# Mutating a nanobody against a Bacteroidales DUF3791 protein

The target is a DUF3791 domain-containing protein from Bacteroidales.

Target sequence: MSEKTEMMADMVKNLAALLTERYSNMTMEEALATVFNSDTYRKVMDSRTHFYHQSPHYVFAFLEEELAKGKFE

Starting nanobody, numbered sequentially rather than by an antibody scheme: QVQLVESGGGLVQAGGSLRLSCAASGFTSSILFIAWFRRAPGKEREFVAAIGVSSGMTFYTDSVKGRFTISRDHAKNTVSLQMNSLRPEDTAVYYCATRNVVTDTTYWGQGTRVTVSA

Computed backbone of the complex, before any changes:
């Protein structure tokens, strides 16, 4: 597993953990699914954005704003 | 099953106030925010405000900051949008909305009309 891939996996785990801390009724499984469904996740996995280098709290702010404003049809 | 029912729309003069309510039921742990969107005549639906169902965190679009306040009444499972200093450009159908963030399913109310006259 590459260093880049490992950092990406760590970011996903950290985002899910922050979700369960902020939304205490959410299970880890639900939090991971939420992260995987997000545009924020796509940016983390896109090595060109370098999002995986950022602090988890910085990226989490993007995730929370996305979840609040979302792509509502 | 998620259900959202809006109320409180009407006709008001510019500078006036109106309070919208959204009665919400059927929420699961995967419902994190309740939001208000609006659609003005001839325009696409746009985000207005959101509140976290457990966190209480709020988000507002720039054009309504300082004028609109979103709040939640936990006892009645309602979310309200207090709209002050209303302008003609606030004229729209206002929709209460939420999303199951696990299944990526969006739920909309039927909408309530707000008309702000000059």
């Amino acid at each position: 597993m590459s260093e880049k891939t490992e950092m990406m996996a760590d970011m996903v785990k950290n985002l899910a953990a922050l979700l369960t801390e902020r939304y205490s009724n959410m299970t880890m499984e639900e939090a991971l699914a939420t992260v995987f469904n997000s545009d924020t996740y796509r940016k983390v996995m896109d090595s060109r954005t370098h999002f995986y280098h950022q602090s988890p709290h910085y990226v989490f702010a993007f995730l929370e704003e996305e979840l609040a404003k979302g792509k509502f049809e | 099953q998620v259900q959202l029912v809006e109320s409180g729309g009407g006709l008001v003069q510019a500078g006036g106030s109106l309070r919208l309510s959204c009665a919400a039921s059927g929420f699961t742990s995967s419902i994190l925010f309740i939001a208000w969107f609006r659609r003005a005549p001839g325009k696409e639906r746009e985000f207005v405000a959101a509140i976290g169902v457990s966190s209480g965190m709020t988000f507002y679009t720039d054009s309504v900051k300082g004028r609109f306040t979103i709040s939640r009444d936990h006892a009645k499972n309602t979310v309200s949008l207090q709209m002050n200093s209303l302008r003609p450009e606030d004229t729209a159908v206002y929709y209460c909305a939420t999303r199951n963030v696990v299944t990526d399913t969006t739920y909309w109310g039927q909408g309530t009309r707000v008309t702000v006259s000059a």

All structures and binding outcomes here are predictions from modelled complexes, not measurements.

## V101Q

The V101Q mutant is predicted to lose affinity relative to the starting design, which is kept. The mutation swaps a hydrophobic side chain in CDR3, the third binding loop, for a longer polar one. Neither design can be placed reliably on the target, so contacts cannot explain the difference.

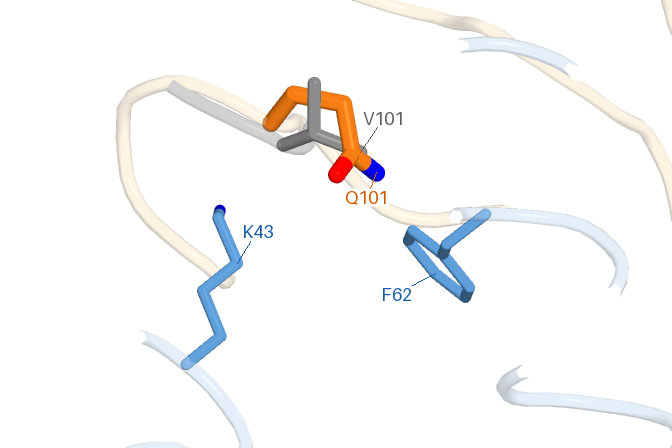
V101Q, with the old binder laid onto the new pose: old side chain gray, new one orange, and target Lys43 and Phe62 blue. These views use one predicted model apiece and draw its polar contacts as dashes; the discussion ignores those that don't recur across predictions.

## F33R

With F33R, predicted binding falls short of the starting design's, so Phe33 stays. An aromatic ring in CDR1 gives way to a flexible, positively charged side chain. Losing hydrophobic surface may matter, but neither model settles on a trustworthy binding position.

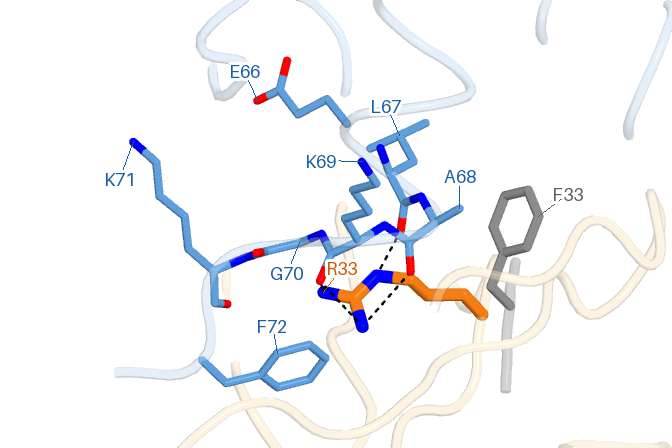
F33R beside target residues Glu66 through Phe72.

## A35T

With A35T, the binder is predicted to grip the target far better, and this becomes the best design so far. The previously uncertain complex is now well defined, with Thr35 in CDR1 hydrogen bonding to the backbone of target Ala68. Alanine has no hydroxyl to offer, so this bond plausibly helps fix the binder in place.

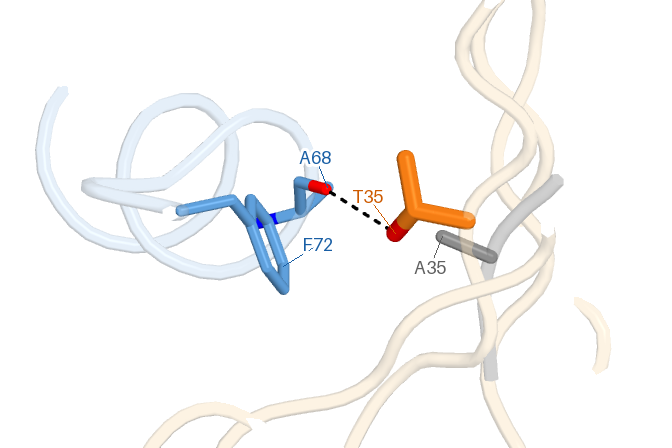
A35T with target Ala68 and Phe72.

## T98K

For T98K, predicted binding deteriorates relative to the best design so far. Thr98 in CDR3 only grazes target Phe72, and lysine finds no lasting partner. Binder Ala97 and Arg99 also lose their packing against Phe72, suggesting that the longer side chain disturbs its neighbours.

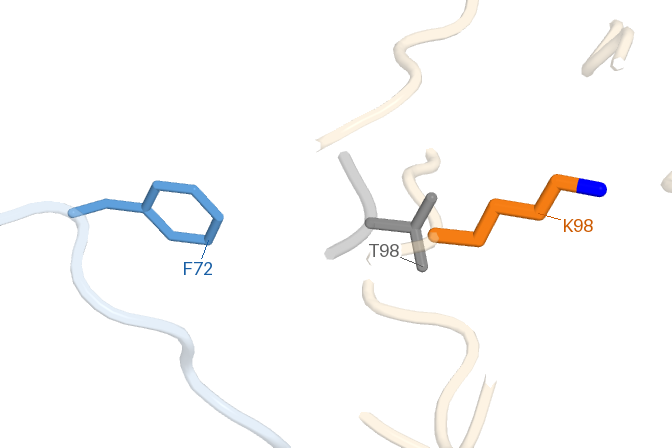
T98K with target Phe72.

## T98M

T98M produces weaker predicted binding. Methionine gives up threonine's faint contact with target Phe72, and binder Ala97, Arg99 and Thr106 all stop packing against that ring. Since methionine is neutral, charge alone is unlikely to be the difficulty at this position. Thr98 stays.

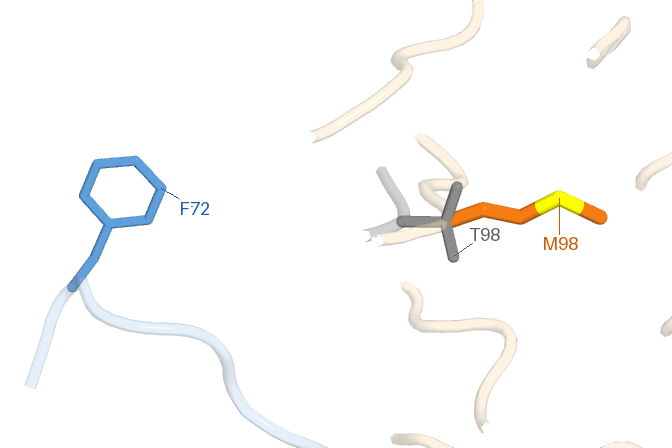
T98M with target Phe72.

## S54L

The S54L mutant loses predicted affinity and is set aside. Ser54 in CDR2 just brushes target Tyr23, whereas leucine rests against it. A hydrophobic side chain on an aromatic ring looks reasonable, so the contacts do not account for the loss.

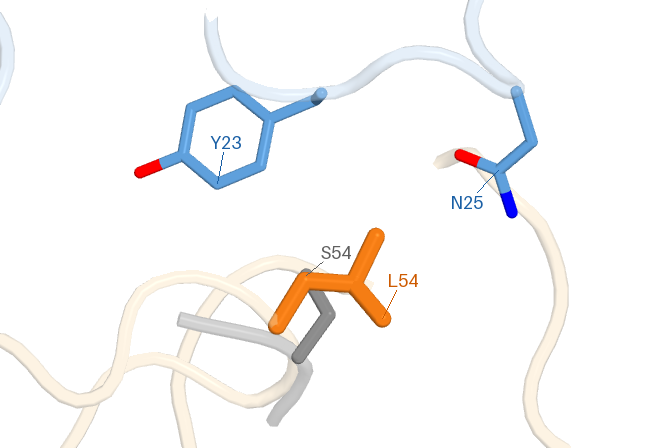
S54L with target Tyr23 and Asn25.

## A50I

A50I falls far behind the best design so far in predicted binding. Ala50 in CDR2 lightly touches target Ala68, and with isoleucine the complex can no longer be modelled with confidence. There is probably too little room for a bulky, branched side chain.

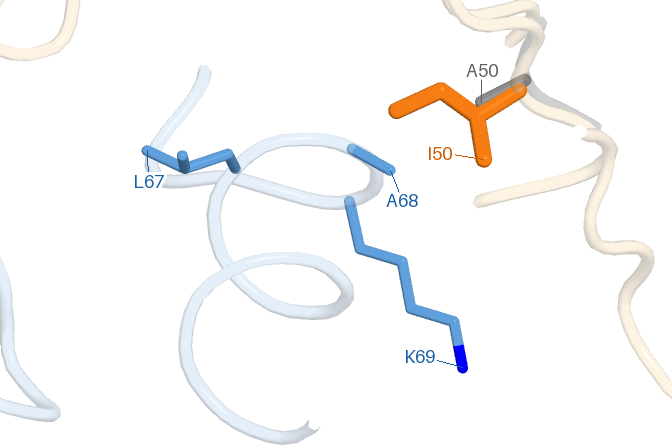
A50I laid onto the earlier design's pose, with target Leu67, Ala68 and Lys69.

## M57F

With M57F, the binder is expected to hold the target less well. Met57 in CDR2 lies against target Glu64, and phenylalanine keeps that contact while also reaching target Arg22. Both partners are charged, and a rigid nonpolar ring may suit them poorly. The mutation is dropped.

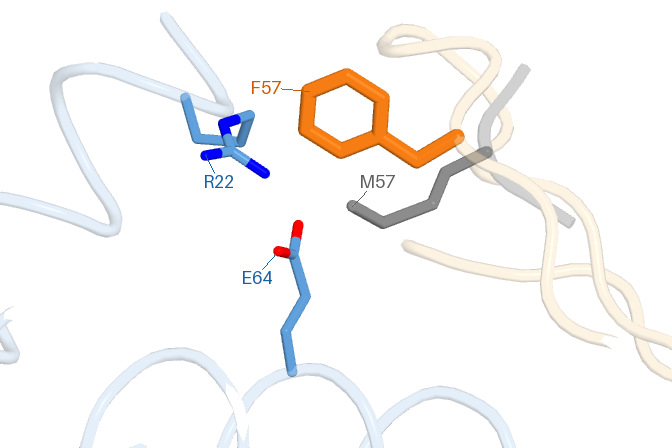
M57F with target Arg22 and Glu64.

## T98I

For T98I, predicted binding deteriorates sharply. Like threonine, isoleucine makes only glancing contact with target Phe72, and binder Phe33 even gains packing against target Tyr23, so the contacts leave the drop unexplained. Lysine, methionine and isoleucine are all larger than threonine and lack its hydroxyl, and either difference could affect the shape of CDR3. Thr98 is kept.

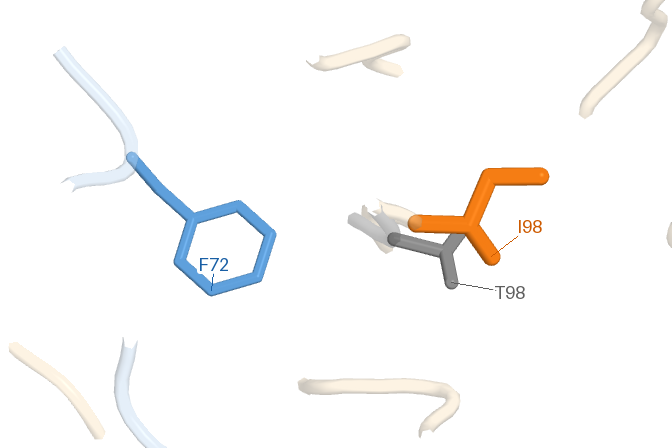
T98I with target Phe72.

## V101F

V101F gives weaker binding in the model. Val101 in CDR3 sits against target Thr34 and Leu67. Phenylalanine keeps both, adds target Glu66, and hydrogen bonds through its own backbone to target Asn37. However, binder Ser29 loses its packing with target Asn25, so accommodating the ring may cost the fit elsewhere. Val101 stays.

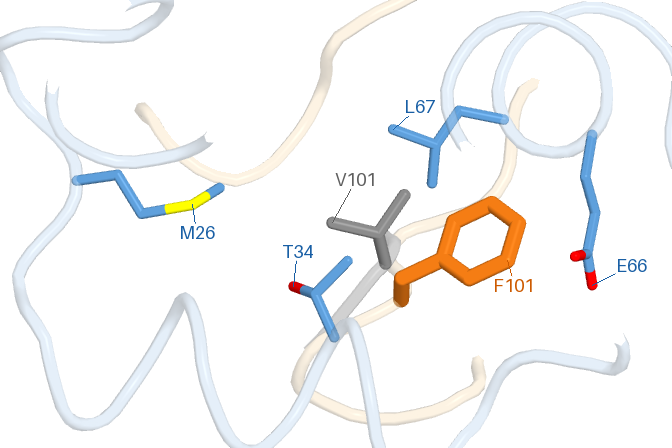
V101F with target Met26, Thr34, Glu66 and Leu67.

## S30Y

The S30Y mutant is computed to lose affinity. Ser30 in CDR1 scarcely reaches target Glu30, while tyrosine both packs against it and hydrogen bonds to it. These added contacts do not explain the result. The best design so far still carries only A35T.

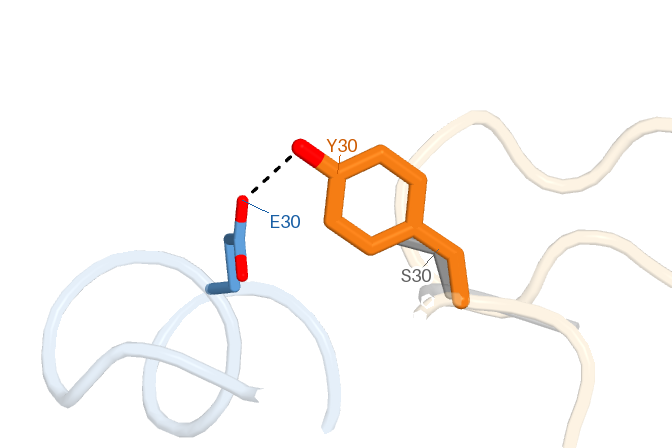
S30Y with target Glu30.

## T106S

T106S outperforms the best design so far in predicted binding and is carried forward with A35T. At this CDR3 position, serine retains threonine's packing against target Phe72 and adds a hydrogen bond to the backbone of target Glu73. Removing a methyl group may let the residue approach the target's C-terminus more favourably. In CDR2, Ser54 also gains a hydrogen bond to the backbone of target Arg22.

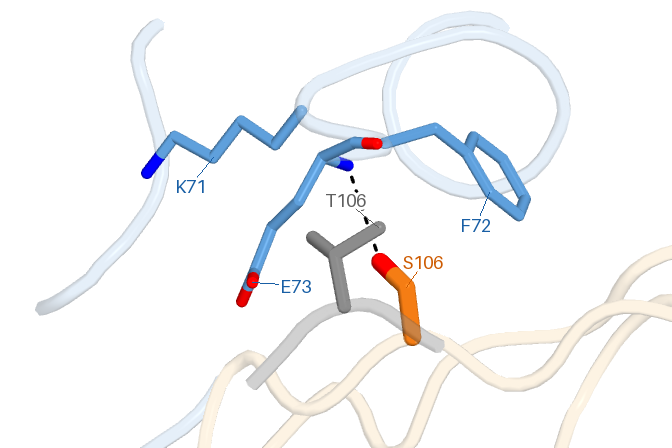
T106S with target Lys71, Phe72 and Glu73.

## T35L

With T35L, the predicted grip on the target is far worse, and the binder's placement becomes uncertain again. Leucine's side chain cannot replace the hydrogen bond from Thr35 to the backbone of target Ala68. Both the smaller alanine and the larger leucine fare badly, which points to the hydroxyl as the likely reason to keep threonine.

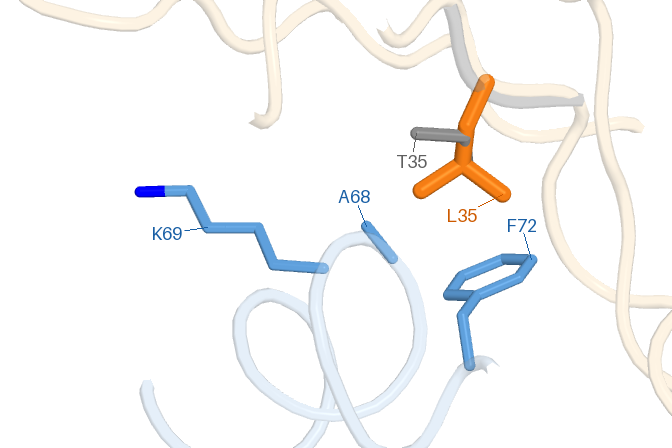
T35L laid onto the earlier design's pose, with target Ala68, Lys69 and Phe72.

## M57G

For M57G, predicted binding declines relative to the best design so far. In that design, Met57 only skims target Arg22 and Glu64. Glycine makes no stable contact, although binder Ser55 gains packing against Arg22. Removing the side chain may leave this spot unfilled or make CDR2 too flexible.

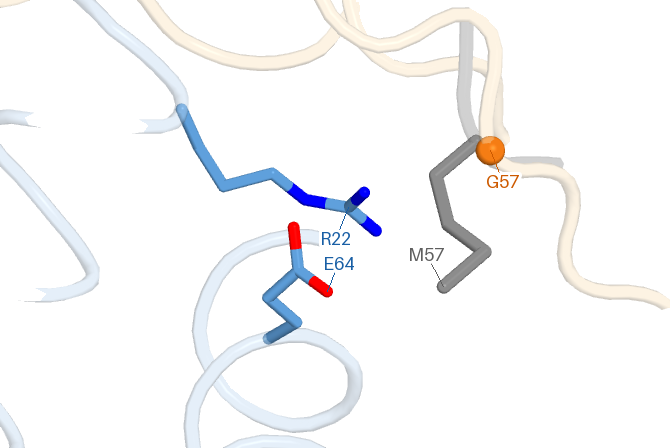
M57G with target Arg22 and Glu64.

## S29I

S29I produces much weaker predicted binding and is discarded. Ser29 in CDR1 packs against target Asn25 and hydrogen bonds to target Glu30, but isoleucine keeps only the packing. Binder Ser54 also loses its bond to the backbone of target Arg22, and binder Ser55 loses both its bond and its packing with target Tyr23. The Ser29 hydroxyl may therefore help position both loops.

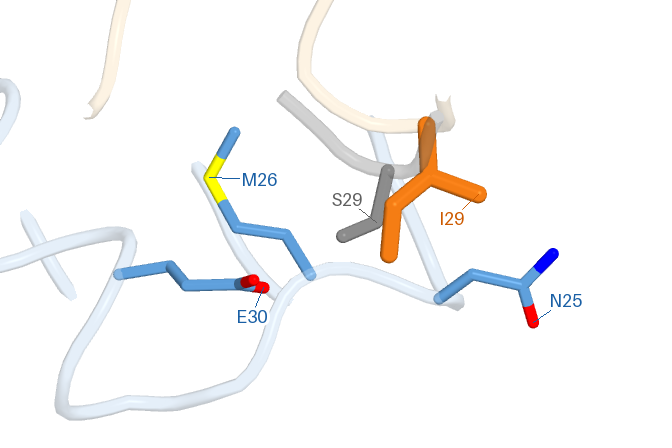
S29I with target Asn25, Met26 and Glu30.

## S106R

The S106R mutant suffers a large loss of predicted affinity, so Ser106 stays. Arginine still lies against target Phe72, but trades the bond to the backbone of target Glu73 for one to the backbone of target Lys71, a residue it also packs against. Elsewhere, binder Phe33 loses its packing with target Glu64, and binder Ser54 and Ser55 lose their hydrogen bonds to target Arg22 and Tyr23. The long side chain may shift the whole binder.

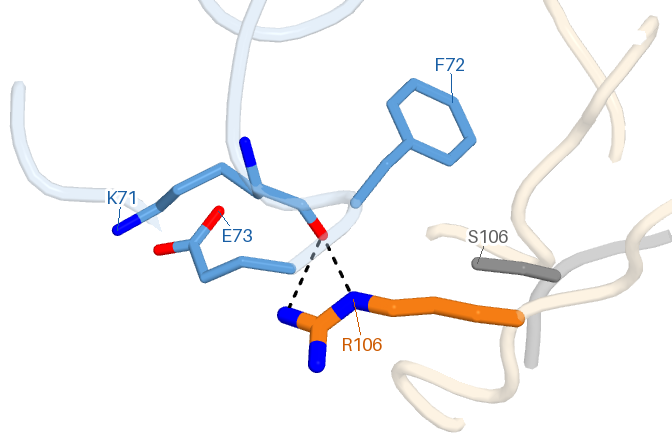
S106R with target Lys71, Phe72 and Glu73.

## M57T

M57T surpasses the best design so far in predicted binding and is kept. Where methionine grazes target Arg22 and Glu64, threonine hydrogen bonds to the first and packs against the second. Binder Phe33 also gains packing with target Tyr23. A short polar side chain seems to suit this charged patch better than methionine, phenylalanine or glycine.

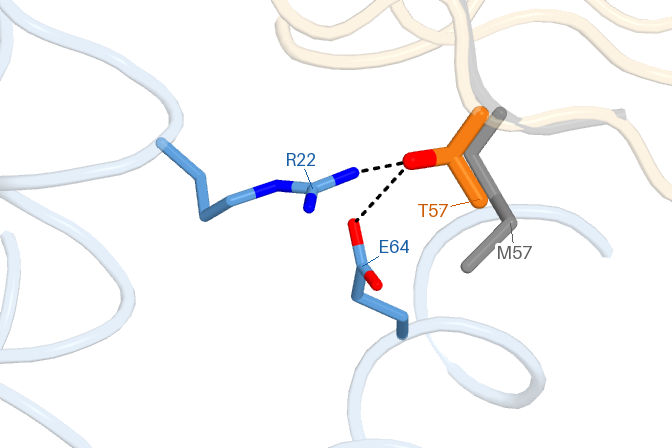
M57T with target Arg22 and Glu64.

## A35T+M57T+T106S

The best design overall is A35T+M57T+T106S. It is predicted to bind far better than the starting nanobody, and its interface is modelled with confidence.

Final sequence: QVQLVESGGGLVQAGGSLRLSCAASGFTSSILFITWFRRAPGKEREFVAAIGVSSGTTFYTDSVKGRFTISRDHAKNTVSLQMNSLRPEDTAVYYCATRNVVTDTSYWGQGTRVTVSA

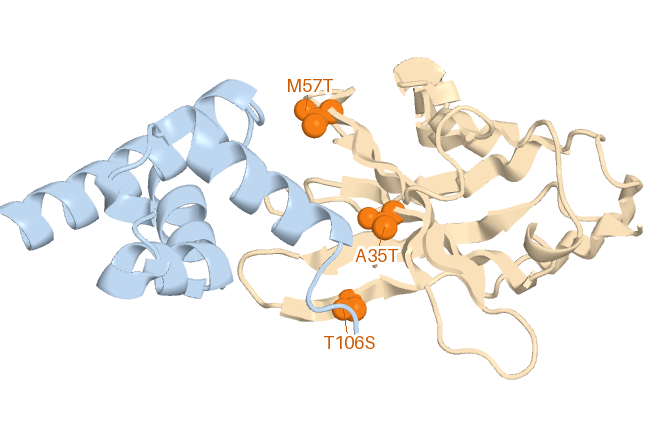
The whole complex, target pale blue and binder pale orange, with the A35T+M57T+T106S side chains as orange spheres.

## What this target wants from a binder

The predictions favour small hydroxyl-bearing side chains that can reach a hydrogen-bond partner. Binder Thr35 and Ser106 bond to the target backbone at Ala68 and Glu73, while binder Thr57 and Ser29 bond to target Arg22 and Glu30. Binder Ser30, Ser54 and Ser55 extend this network to target Glu30, Arg22 and Tyr23, respectively.

Hydrophobic packing surrounds those bonds in the final model. Binder Phe33 meets target Tyr23, Glu64, Leu67 and Ala68, and the compact binder Val101 meets target Thr34 and Leu67. Target Phe72 is contacted by binder Thr35, Ala97 and Arg99, along with the framework aromatics Phe37 and Trp108.

The predictions disfavour added bulk at binder positions 29, 30, 50, 54, 98, 101 and 106, as well as arginine at 33, leucine at 35, and phenylalanine or glycine at 57. A larger side chain can gain a local contact while predicted binding still weakens, so judge each mutation by the whole interface.